# Side-chain substitutions in a minibinder against gamma-glutamylcyclotransferase

The target is gamma-glutamylcyclotransferase from Novosphingobium.

Target sequence: MAEPQRFFFYGTLMACSEHPLARRLHRLLRSLGPGYLPGRLVALPDRKGWYPALTDGEGRVAGEVYVPRRGSLTPHELAALDRYEGCLRNARLRSDYWRATLGARLVARVGLQGADLRPRLAVQAYVWSGVLPRAAVPIEDGDFAAWLARTGARAYAGG

Starting minibinder: RNYLAGYEPLQVDAIILGPAGGDEDDFLAEATFLLKSKSGKYYSLIINFIYNLKKKKTLKIISAKEKEITEAEAKKLYKALQ

In silico complex, binder last:
């Protein structure tokens, strides 16, 4: 089975908006809107700021679903996406996190035959794969942007 | 057309299957309903439809397939739907 060409990002605040990879990826991807995944979200501290990590567990993680503007991302473009996500997390693919296929739901509701639906869709998302450090802070509502706003914490600057 | 007329819907779930072609915001989707008739019989109803995410609107129903199912199958379906 081919991997779905739908991507769920849950750390939507980006410290380095000037990052060349970020600008390139935004030209390749468009938003389908806000969504959520089942799982736990934690904030991980670094000298350069905080970054989010999705782990197994109870809860709901807020994010946004993106698709390619045209067709599918090439392997080179997927590698660029993987590098961008590492930049957001001070992390290395396959050592600290990996891209997994998970079921997301869109926040937008659809009426069909009087029923109120939030459709599921398969997405690729970045999942933390290692042991969480003791300094990890749970994000109880699963919303990293909201957590930064209410705590005043600085998002990881990249690097 | 009201495919739910005469039934009590017990559960429903939907999945986006992929782009439907045409408008970039049109998606092929599939909804599965678990239904109970007034006589106590159970049914599955599967509707395939085109949905526009930006307009938040069902544009077209492609098909609707109803099947009577056993109580054991209904219990399985209930768990499989949200």

All structures and binding outcomes described here are computed predictions, not measurements.

## E24V

E24V, in a binder loop, ranks about level with the starting design, which remains the baseline. Glu24 forms a salt bridge with target Arg30. Valine gives that up but keeps the packing and backbone hydrogen bond to the same arginine, so this charge pair appears dispensable.

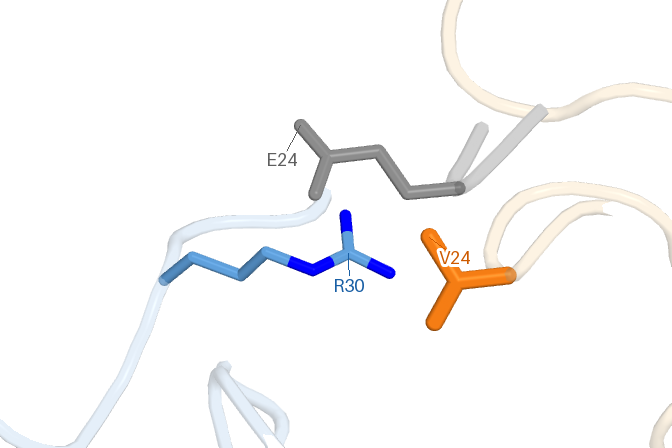
E24V beside target Arg30, with the old side chain in gray, the new one in orange and the target in blue. Dashes in these pictures mark polar contacts in a single prediction; the discussion ignores those that don't recur across predictions.

## Y3L and F33L

Combining Y3L and F33L is disfavored by the calculation. In the binder's N-terminal loop, Leu3 retains tyrosine's packing and backbone hydrogen bond with target Gln113. On the second strand, Phe33 rests against target Leu112 and Ala115, whereas Leu33 finds no stable partner. The missing ring at position 33 is the likelier cause, though the pair cannot prove it.

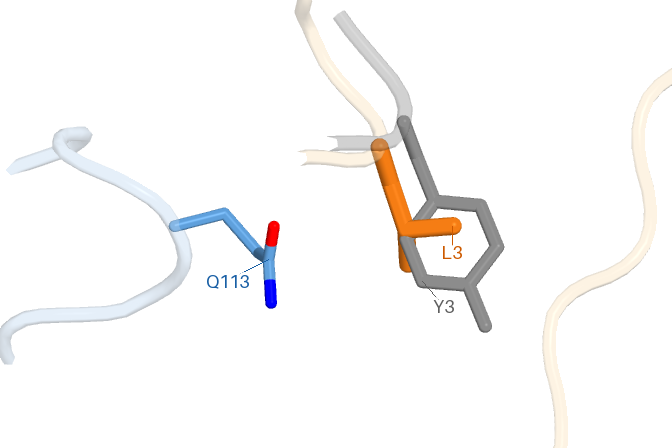
Y3L next to target Gln113.

## F33T and I47R

F33T with I47R brings a large predicted loss. In the baseline, binder Phe33 and third-strand Ile47 both lie against target Leu112, also reaching Ala115 and Gln113, respectively. The variant cannot be placed reliably on the target, so its contacts are unknown. A small polar residue and a long charged one plausibly make a poor cover for this largely nonpolar patch.

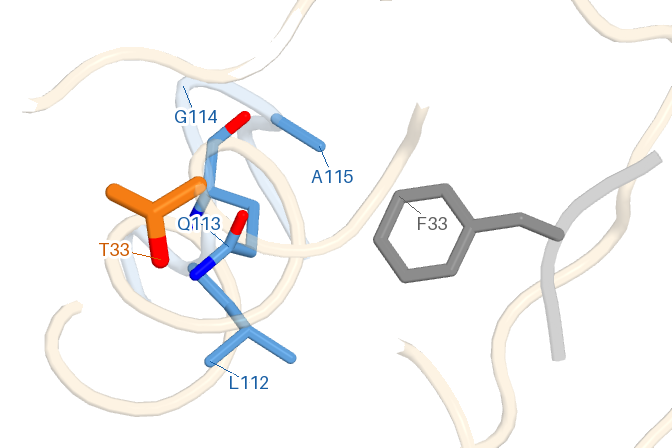
F33T, with the variant overlaid on the baseline pose, near target Leu112, Gln113, Gly114 and Ala115.

## Y3S

On its own, Y3S ranks worse. Serine only grazes target Gln113, and the backbone hydrogen bond made by binder Tyr3 disappears. Serine has the same backbone groups, so a larger side chain may be what holds the loop in position to use them.

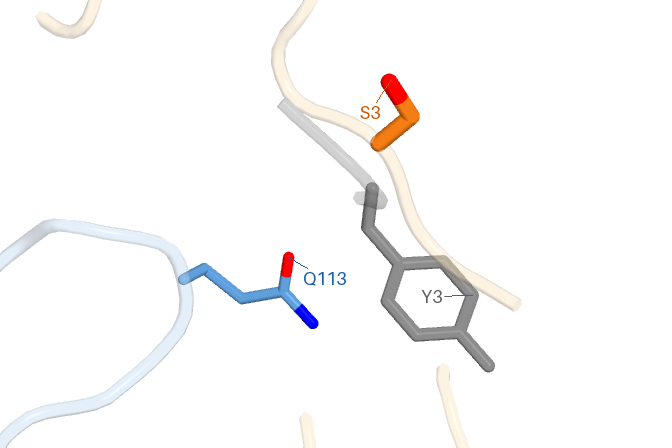
Y3S alongside target Gln113.

## F49L and L53F

The calculation disfavors F49L paired with L53F. On the binder's third strand, Phe49 spans target Val110 and Leu112, but leucine reaches only Leu112. In the following loop, Phe53 meets target Leu32 and Leu106 just as Leu53 does.

Elsewhere, binder Arg1 and Tyr3 lose their backbone hydrogen bonds to target Gln113, and binder Phe33 leaves Leu112. Even swaps that preserve hydrophobicity seem able to disturb the wider fit.

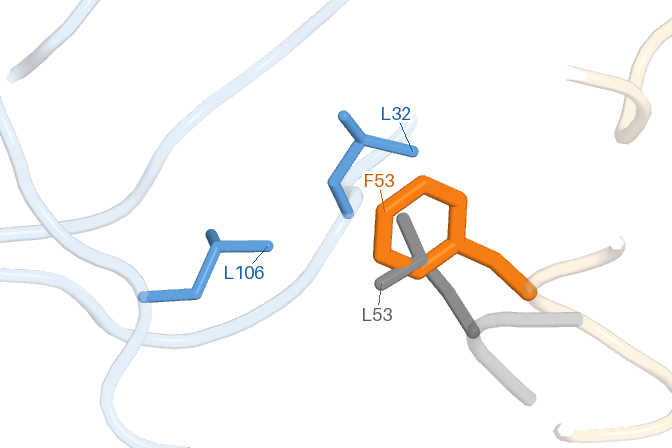
L53F with target Leu32 and Leu106.

## Y3L and E24Q

Together, Y3L and E24Q leave the ranking essentially unchanged, and neither is kept. Binder Leu3 again preserves the contacts with target Gln113, while Gln24, like valine, loses only the salt bridge to target Arg30. Leucine being tolerated here strengthens the suspicion that F33L drives the earlier predicted loss.

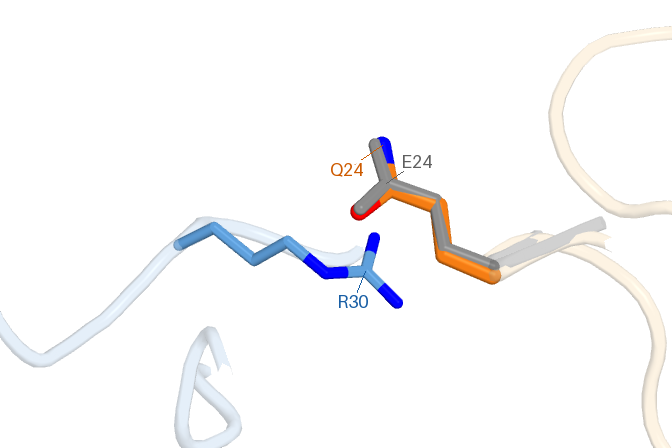
E24Q near target Arg30.

## V12A

V12A gives a predicted gain and becomes the new baseline. On the binder's first strand, Val12 sits against target Leu117, which alanine hardly reaches. Reduced contact does not explain the gain. One possibility is that removing a branched side chain lets the strand settle more comfortably.

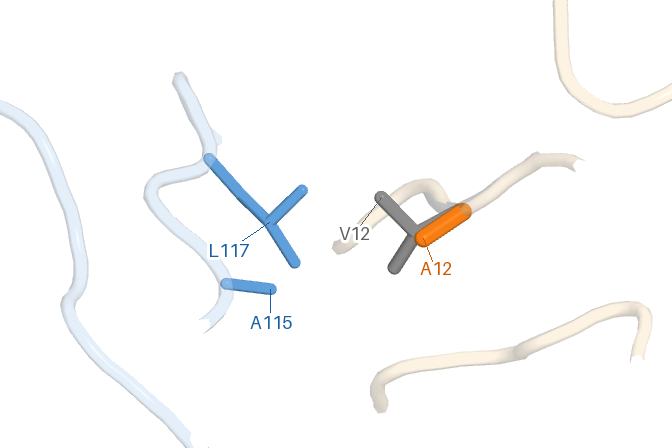
V12A beside target Ala115 and Leu117.

## D13Y

Added to the V12A baseline, D13Y makes no appreciable difference to the ranking and is not retained. Binder Asp13, on the first strand, forms salt bridges with target Arg105 and Arg120. Tyrosine exchanges both for packing against Arg120, while binder Ile15 loses touch with that arginine. Aromatic rings can lie well against arginine, which may offset the lost charge pairs.

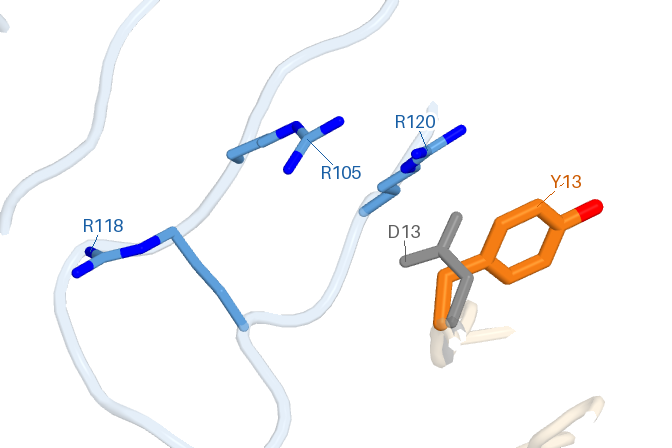
D13Y among target Arg105, Arg118 and Arg120.

## A14P

The prediction for A14P is neutral, so the baseline stands. Binder Ala14 contacts target Leu117 and Pro119 and shares a backbone-to-backbone hydrogen bond with Arg120. Proline keeps all of this, presumably accepting the bond through its carbonyl, and also touches target Arg118. Binder Phe33 and Ile61 pick up target Leu117 and Gln113, respectively, yet these extra contacts bring no computed advantage.

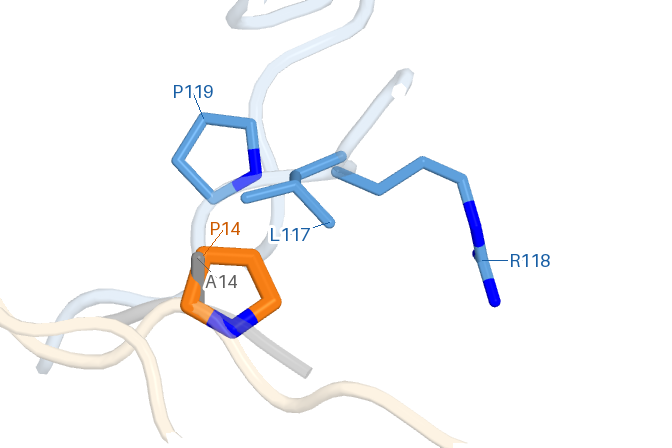
A14P with target Leu117, Arg118 and Pro119.

## Y3P

Y3P results in a predicted loss. Proline still leans on target Gln113 but lacks tyrosine's backbone hydrogen bond to it. Binder Arg1 loses its bond to Gln113 too, and binder Ile61 separates from target Leu112. Proline has no amide hydrogen and restricts the backbone, and either property could upset this loop.

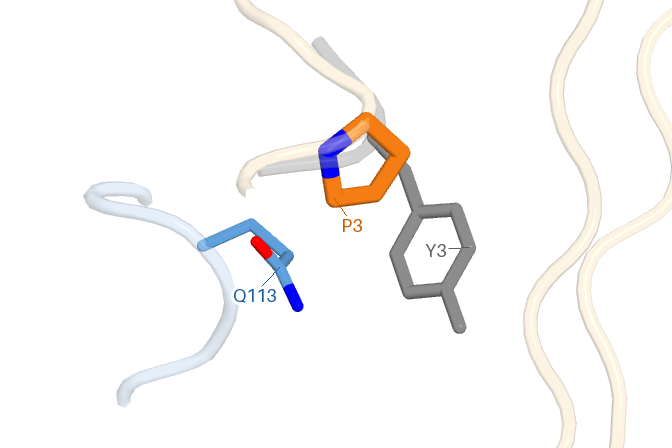
Y3P next to target Gln113.

## F33Y and I47K

The variant carrying F33Y and I47K ranks worse. Binder Tyr33 hydrogen-bonds to the backbone of target Gln113 and contacts Gly114 and Ala115, but gives up Leu112. Binder Lys47 merely brushes Leu112 and Gln113, where isoleucine packs.

Binder Tyr3 and Leu53 also lose their packing with target Gln113 and Leu106, respectively, and binder Thr58 loses its hydrogen bond to target Gly111. As with F33T and I47R, making both positions more polar seems to suit this patch poorly.

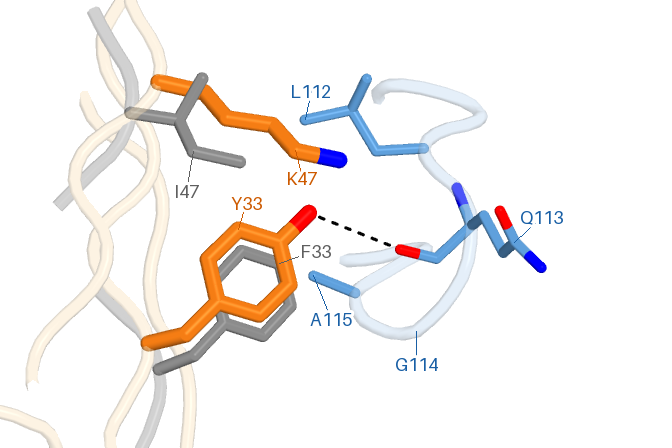
F33Y and I47K near target Leu112, Gln113, Gly114 and Ala115.

## L17E

L17E roughly ties with the baseline and is not carried forward. Leu17, on the binder's first strand, has only a glancing contact with target Arg6. Glu17 makes a backbone hydrogen bond to that arginine but no salt bridge, which may be why the complementary charge adds little.

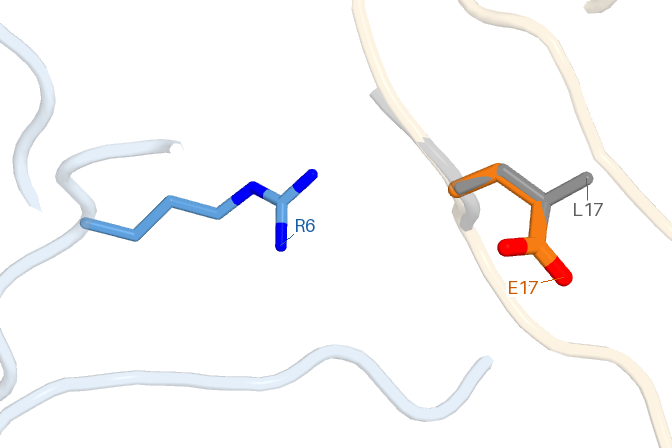
L17E beside target Arg6.

## I15E and F49D

I15E with F49D is favored by the calculation, and both join V12A in the baseline. On the first strand, Glu15 preserves isoleucine's packing against target Arg120 and adds a salt bridge. Binder Asp49 largely abandons phenylalanine's contacts with target Val110 and Leu112, only skimming the latter.

The surrounding contacts rearrange. Binder Ala31 now meets target Leu112, binder Phe33 meets Gln113, and binder Tyr51 hydrogen-bonds to the backbone of target Gly111. Meanwhile, Gln113 loses its hydrogen bonds with binder Arg1 and Tyr3 and its packing with Leu4. The new salt bridge is an appealing explanation, but neither substitution is tested alone, so neither can take the credit.

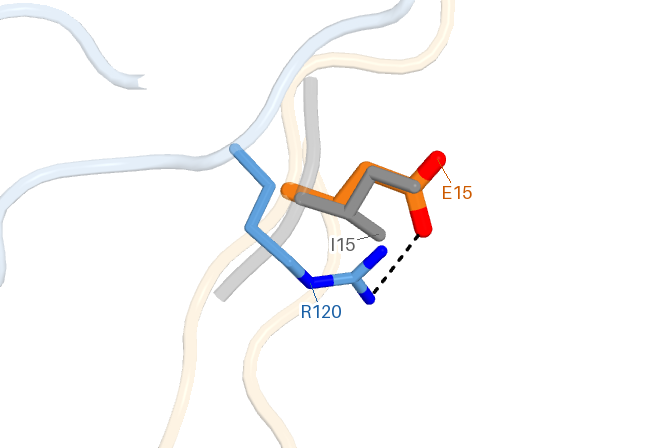
I15E alongside target Arg120.

## D13W and A14Y

Introducing D13W and A14Y produces a predicted loss. Binder Trp13 still lies against target Arg120 but forfeits aspartate's salt bridges to Arg105 and Arg120. Binder Tyr14 keeps alanine's contacts and extends to target Val110 and Leu112, and the N-terminal loop regains its lost contacts with target Gln113.

However, binder Ala12 loses the packing it has in this baseline with target Leu117, and binder Glu15 loses both packing and salt bridge with Arg120. Two bulky neighbors may cost the strand more in charge pairing than they return in nonpolar contact.

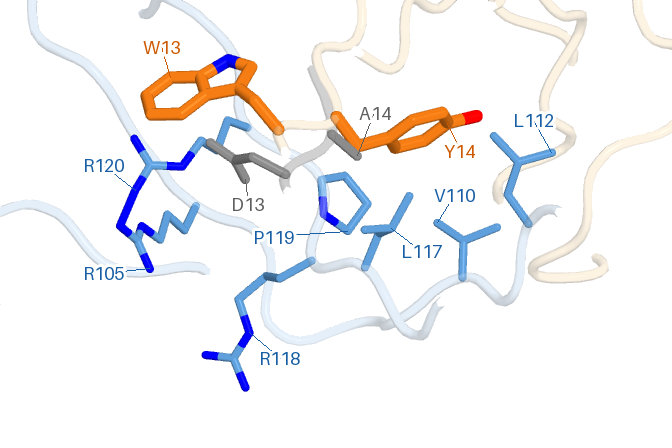
D13W and A14Y among target Arg105, Val110, Leu112, Leu117, Arg118, Pro119 and Arg120.

## A29I

A29I ranks better and is kept. On the binder's second strand, Ala29 scarcely reaches target Leu112, and isoleucine makes only marginal contact with Val110 and Leu112. Elsewhere, binder Leu4 and Ile16 gain packing with target Gln113 and Leu121, respectively, while binder Phe33 leaves target Ala115. The direct contacts explain little, so the larger side chain may act by adjusting how the sheet sits.

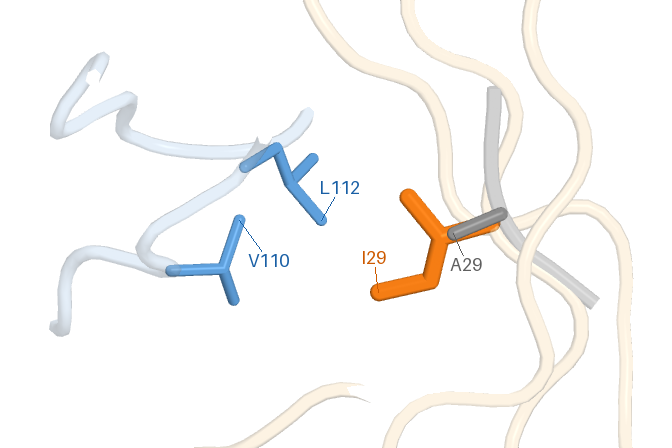
A29I near target Val110 and Leu112.

## V12A, I15E, A29I and F49D together

The best design overall carries these four substitutions. It ranks far better than the start, and its interface is predicted with confidence.

Final sequence: RNYLAGYEPLQADAEILGPAGGDEDDFLIEATFLLKSKSGKYYSLIINDIYNLKKKKTLKIISAKEKEITEAEAKKLYKALQ

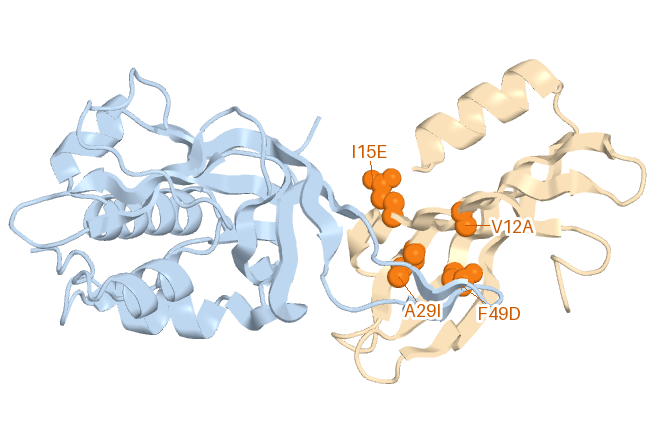
The final complex, with the target in pale blue, the binder in pale orange and side chains that differ from the start as orange spheres.

## What this target wants from a binder

The predictions favor a first strand that pairs with the backbone of target Arg120 through binder Ala14 and Ile16, whose nonpolar side chains cover target Leu117, Pro119 and Leu121. Alanine is preferred over valine at binder position 12. Acidic residues at 13 and 15 complement target Arg105 and Arg120, although tyrosine is tolerated at 13 in a design that still has Ile15.

Around target Val110, Leu112 and Gln113, the favored binder surface is mostly hydrophobic: Ile29, Ala31, Phe33, Ile47 and Tyr51, with a sizable residue such as tyrosine or leucine at position 3. Position 49 accepts aspartate, at least alongside Glu15. Binder Phe27 and Leu53 cover target Leu32, while binder Glu24 and Asp25 pair with target Arg30, though the charge at 24 appears optional.

The calculations argue against serine or proline at binder position 3, polar replacements at 33 and 47 together, and probably leucine at 33. They also disfavor F49L combined with L53F, and large aromatics at both 13 and 14.